# Designing a minibinder for cytidine deaminase

Target, cytidine deaminase: MIGVVERPEWDTYFFRMATLVATRSTCPSRAVGCVIVDMDTKHVLSTGYNGSPRGTAHCGKGCASRESGKSWEKCRAVHAELNAILNAAKNGVGTDGCRMYLTTTPCVFCSRTLINAGVKEVYAMAKYTHDDAIALLNEGGIHVKVISPVELTDLVRFV

Starting binder: SSEEIKEEIEQEIKDVLEEADALLDKLDVDKSKKKYLKKEFKDFKSFILALAKFGKKNNFSEIQMLMVRDAAKDALQTIEDQ

Folding the sequences together gives this model.
Amino acid sequence: MIGVVERPEWDTYFFRMATLVATRSTCPSRAVGCVIVDMDTKHVLSTGYNGSPRGTAHCGKGCASRESGKSWEKCRAVHAELNAILNAAKNGVGTDGCRMYLTTTPCVFCSRTLINAGVKEVYAMAKYTHDDAIALLNEGGIHVKVISPVELTDLVRFV
Amino acid sequence: SSEEIKEEIEQEIKDVLEEADALLDKLDVDKSKKKYLKKEFKDFKSFILALAKFGKKNNFSEIQMLMVRDAAKDALQTIEDQ
């Protein structure tokens, strides 16, 4: 008998990747990761994390709305998705028809950019909160799958 | 000339975000929805402005600067559609 490491399903695999990408976040308060995938080939087209994509010291330092000396919990904007799209564009990689895996639900103000970039599907780990982004993405023809933490609790912990 | 183009793009970003702020203040939606959108937009605006300023200073291409502008325009469109 050969010892076999269990091969993860694709969704588990890509959410693990998005979680790993999130560890590069320059945000001191909350790490968010994004992986863009070509679902025909299963190749990663791009990645992005919240914070500075190109050696900016700290995304939150440029945010004038953060409380001085206070907890960062009020800074809930997630822009890993925009950074991933920008990285793809910089490298000349098209995102039309792709699937995006996010460690949290997308920002409502990034939703039109995802639609215009040709994103076909968004798979996100849920926060069960009012989030107009899902409705807007659906209206734009993007299929949104929200995955309960219960379904992935042993694999992803940053929701 | 390249520097001047990036400066013009950054100014356009600022103008678009100010237009979005003004429109957001005028939205005819219930107060809790408006408060939510204003809070979310404030954070988004701060991020986009920081990104544009960083990109201008630190080797973003004109194409990348235009994509930042287009993200700002997309956010304005989201507010217009409310």

Every structure and outcome here is a computed prediction, and none comes from measurement.

## Step 1. What does F47S + F54Y do to the starting binder?

These helix 2 mutations are predicted to boost binding, and the variant becomes the parent, the design on which further mutations are made. The starting binder has no reliable placement on the target. Now S47 rests against target loop residues V78 and H79 and hydrogen-bonds to the H79 backbone. Y54 lies against target P53, R54 and T56, bonding to the R54 backbone. Both new hydroxyls plausibly suit exposed loop backbone, though their contributions cannot be separated.

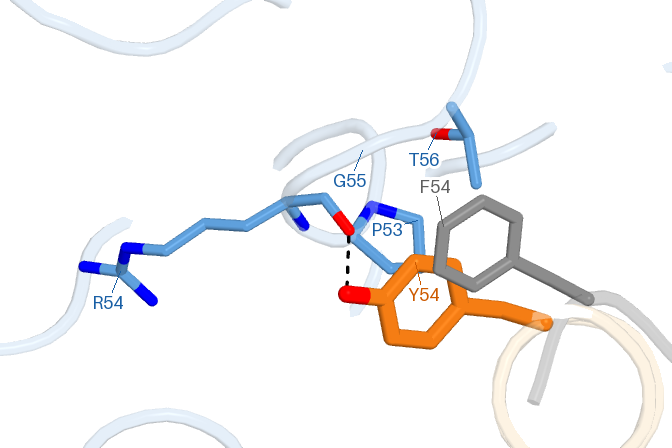
F54Y is shown with the old side chain in gray, the new one in orange, and target P53, R54, G55 and T56 in blue. In every panel, a dashed line is a polar contact in that particular model; the text counts only contacts that most of the models share.

## Step 2. How does L51A + A75R fare?

Predicted binding diminishes sharply, so the parent stays. Its L51, in helix 2, contacts target V78 and L86, while A75, in helix 3, meets target F109. The variant cannot be placed with confidence. Trimming leucine may leave a hydrophobic gap, and arginine may force bulk and charge against the aromatic ring.

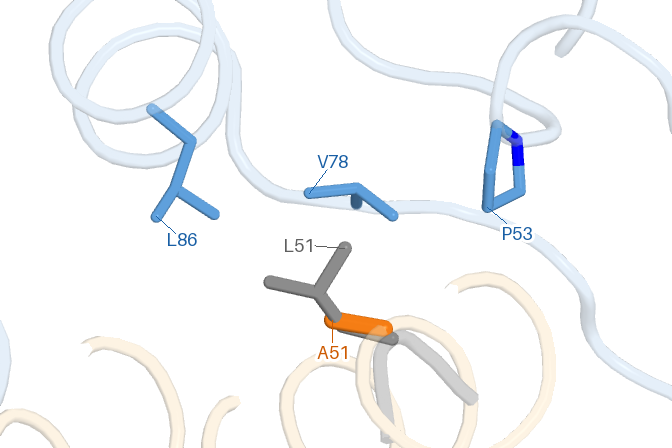
L51A is overlaid on the parent's pose beside target P53, V78 and L86.

## Step 3. What follows from S46L + A71H?

The pair is expected to diminish binding and is dropped. In the parent, S46 in helix 2 has no consistent partner, and A71 in helix 3 just grazes target T113. The variant's position is uncertain. Histidine's polar ring may fit poorly where alanine sits, but the leucine could also be responsible.

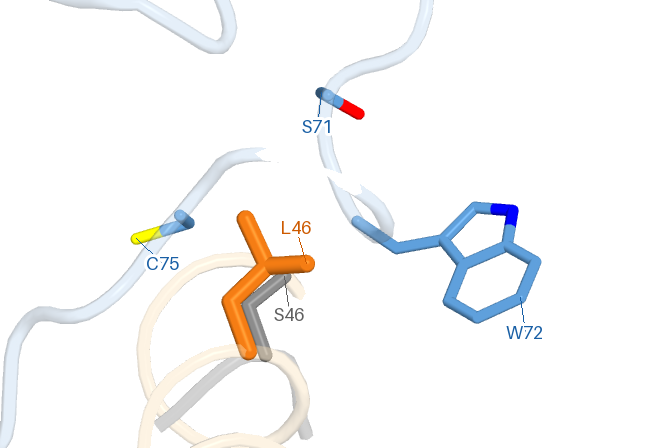
S46L appears near target S71, W72 and C75.

## Step 4. What happens with L51R + D74H?

Modelled binding is greatly diminished, and the parent is kept. L51R puts a charge where leucine meets the nonpolar target residues V78 and L86. D74H removes a helix 3 carboxylate that lies against target R112 and hydrogen-bonds to target T113 and N116. Either change could explain why no dependable complex emerges.

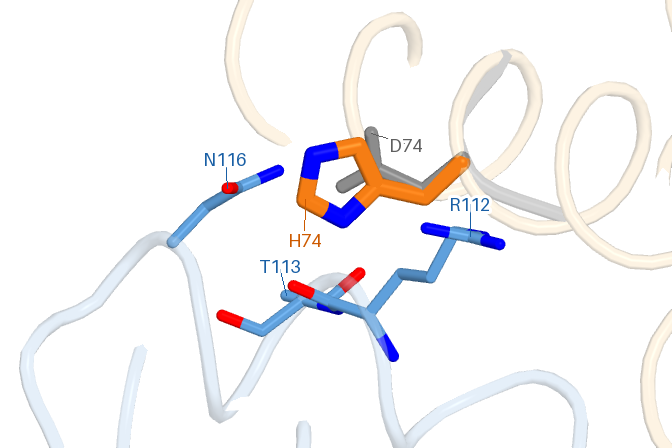
D74H is laid onto the parent's pose with target R112, T113 and N116.

## Step 5. How does K33R + F44L + N58Q compare with the parent?

Together they diminish predicted binding, and none is retained. In the parent's helix 2, K33 forms a salt bridge with target D132, and F44 nestles against target C107, F109 and C110. The binder's loop residue N58 only brushes target T56. The variant's contacts are uncertain, but since K33R and N58Q preserve their chemistry, losing the aromatic ring is a reasonable suspect.

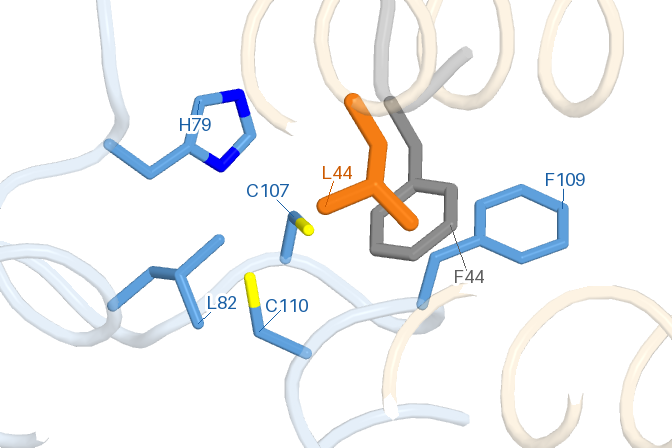
F44L is drawn among target H79, L82, C107, F109 and C110.

## Step 6. What is the effect of F44W + V68F?

This pair is predicted to diminish binding severely and is discarded. Tryptophan enlarges the ring facing target C107, F109 and C110, while phenylalanine replaces a helix 3 valine that scarcely reaches target L86. Crowding at either site is plausible, although there is no trustworthy pose to confirm it.

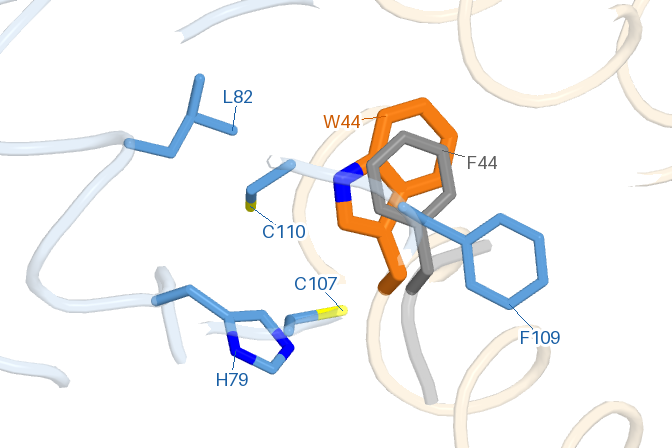
F44W is shown with target H79, L82, C107, F109 and C110.

## Step 7. What does D81T do?

Predicted binding is essentially unchanged, so the parent keeps D81. At this helix 3 position, a salt bridge to target R112 becomes a hydrogen bond. Elsewhere, binder S47 gains a bond to the backbone of target A77 and loses its packing against target H79. The salt bridge seems dispensable when another polar contact replaces it.

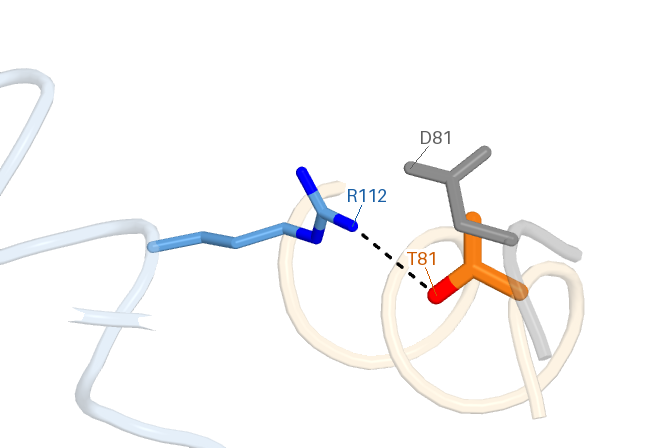
D81T is pictured beside target R112.

## Step 8. What comes of K39E + A71I?

The mutations boost computed binding, giving a new parent. Where A71 only skims target T113, I71 packs against target L82, L86 and T113. In helix 2, E39 lightly touches target W72, whereas K39 has no regular contact. Binder S46 gains a bond to the target W72 backbone, while S47 loses its bond and packing with target H79, and T78 its bond to target R112. Better hydrophobic filling by isoleucine is a likely explanation, but it is not tested alone.

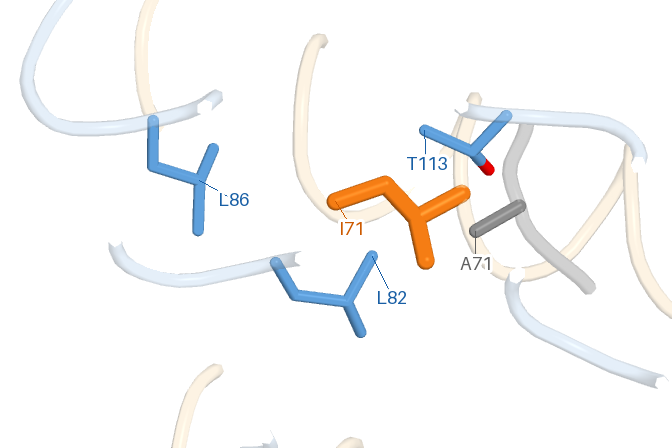
A71I appears with target L82, L86 and T113.

## Step 9. How does the binder respond to I71L + T78A?

Its predicted binding diminishes steeply, and the parent stands. The variant has no well-defined pose. Leucine matches isoleucine in size but branches differently, so it may fit target L82, L86 and T113 less well. T78A, also in helix 3, shortens a side chain with faint contacts to target V108, F109 and R112, and may share the blame.

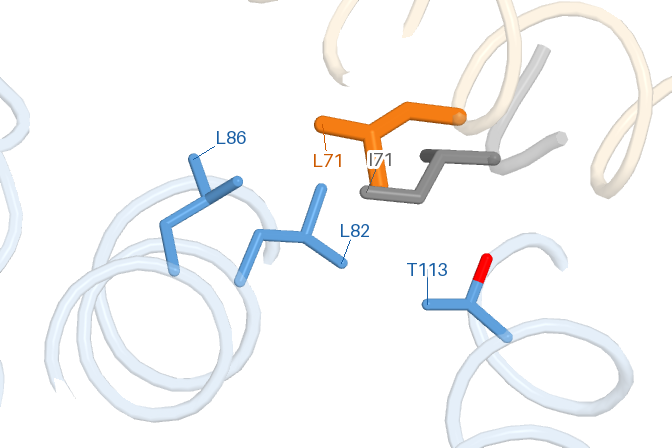
I71L is drawn next to target L82, L86 and T113.

## Step 10. What about E39R + I79W?

Binding is expected to diminish greatly, so neither is kept. The parent's E39 grazes target W72, and I79 in helix 3 leans on target F109. The variant's placement is unreliable. Since an earlier parent accommodates a positive lysine at position 39, tryptophan's bulk seems the likelier problem.

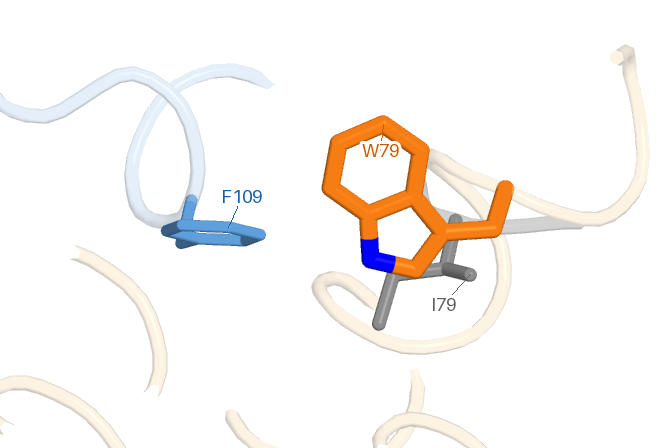
I79W is shown beside target F109.

## Step 11. Where does Y54K + D74N lead?

It strongly diminishes modelled binding and is set aside. Lysine removes the ring lying against target P53, R54 and T56. Asparagine could still hydrogen-bond to target T113 and N116, but lacks aspartate's negative charge beside target R112. With no credible complex to inspect, either loss remains a possible cause.

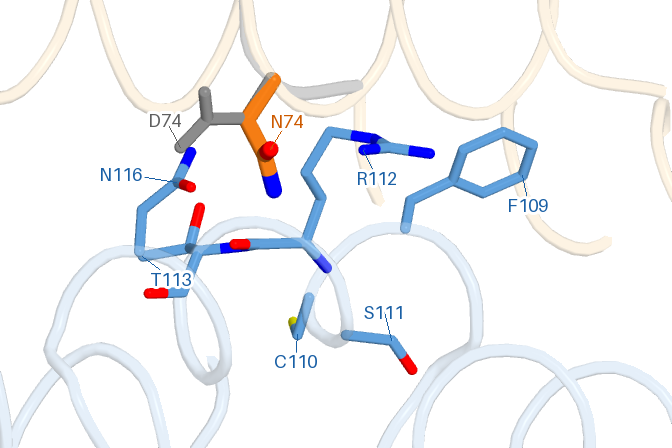
D74N is superimposed on the parent's pose near target residues including R112, T113 and N116.

## Step 12. What does S47N change?

It is predicted to diminish binding, so serine stays. S47 makes only light contacts along the target loop from C75 to H79. N47 packs against target R76 and A77 and hydrogen-bonds to target H79 and the C75 and A77 backbones. Binder D43 gains a bond to the target K74 backbone, and T78 one to target R112. However, binder S46 loses its bond to target W72, and A50 its packing against target R76. These contacts do not readily explain the result: added hydrogen bonds are no guarantee of improvement.

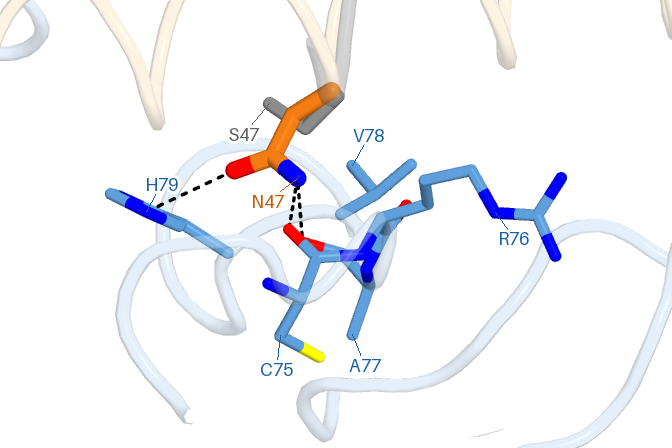
S47N is pictured along target C75, R76, A77, V78 and H79.

## Step 13. How does D43E turn out?

This mutation boosts predicted binding and joins the parent. In helix 2, D43 hydrogen-bonds to target H79, whereas E43 settles against target W72 and C75. The charge is the same, so the gain probably comes from the reach and packing surface of an extra methylene group.

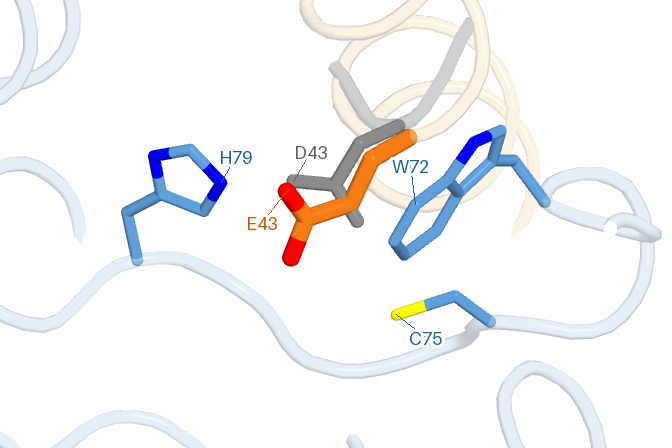
D43E appears with target W72, C75 and H79.

## Step 14. What results from Y36N + D74Y + T78W?

Computed binding diminishes drastically, leaving the parent in place. Its Y36, in helix 2, contacts target V108 and H130, D74 bonds to target T113 and N116, and T78 meets target F109. The variant has no convincing placement. It may suffer from losing the ring at 36, losing the carboxylate at 74, or crowding helix 3 with aromatics.

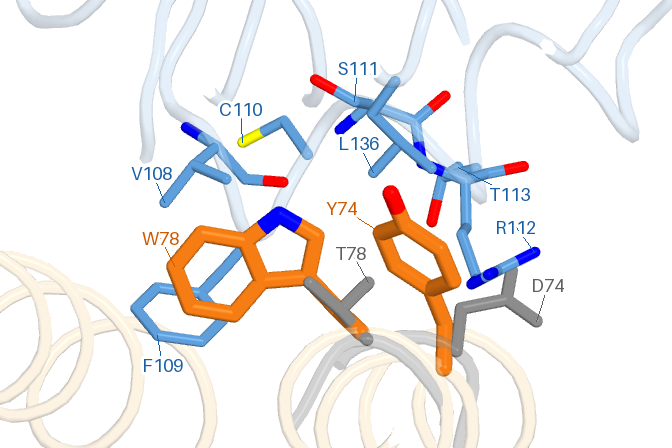
D74Y + T78W is overlaid on the parent's pose near target residues including V108, F109, R112 and T113.

## Step 15. How does K33Y + E39L + K56R perform?

These helix 2 mutations are predicted to boost binding and are carried forward. Y33 trades lysine's salt bridge with target D132 for a hydrogen bond to it, and packs against target H130 and D132. L39, like E39, only brushes target W72, and neither K56 nor R56 has a lasting contact. Binder S47 loses a bond to the target A77 backbone, and Y54 its contact with target T56. The new ring may account for the gain, though no variant isolates it.

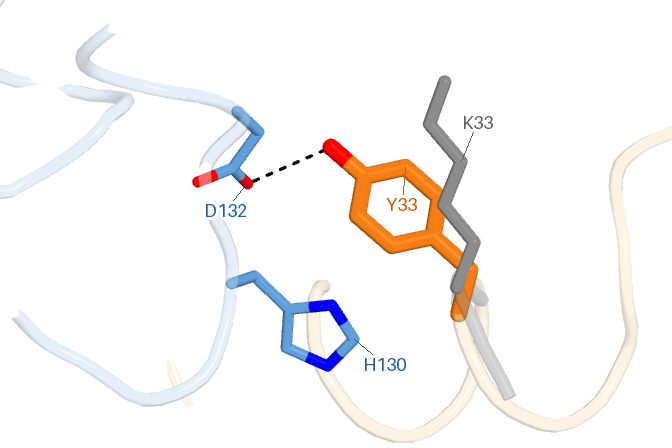
K33Y is shown with target H130 and D132.

## The resulting design

Step 15 gives the best design overall, with predicted binding greatly boosted over the start. It carries K33Y + K39L + D43E + F47S + F54Y + K56R + A71I.

Its sequence: SSEEIKEEIEQEIKDVLEEADALLDKLDVDKSYKKYLKLEFKEFKSSILALAKYGRKNNFSEIQMLMVRDIAKDALQTIEDQ

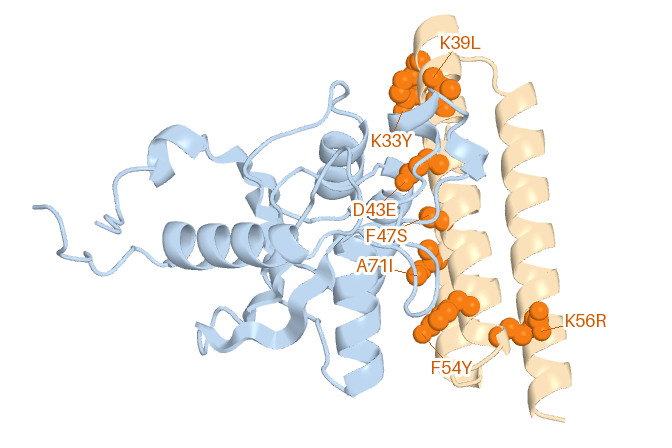
The whole final complex has the target in pale blue, the binder in pale orange, and side chains that differ from the start as orange spheres.

## What does this target want from a binder?

The predictions favor a closely fitted hydrophobic centre on helices 2 and 3. Binder L37, F41, F44, A75 and I79 gather around target F109, while L51, M67 and I71 cover the patch formed by target V78, L82, L86 and A89.

Around that centre, they favor side chains that combine packing with polarity. Tyrosines at binder positions 33 and 36 meet target H130, and another at 54 meets target P53 and R54. Small serines at 46 and 47 lie along the target backbone near C75, and glutamate is preferred to aspartate at 43. Aspartate at 74 bonds to target T113 and N116 beside R112, while position 81 accepts aspartate or threonine.

The predictions argue against asparagine at 47. They also disfavor variants that replace F44, L51 or D74, put histidine or leucine at 71, or add bulk at 68, 75, 78 or 79, although these warnings all come from combined mutations and are less certain for any single position.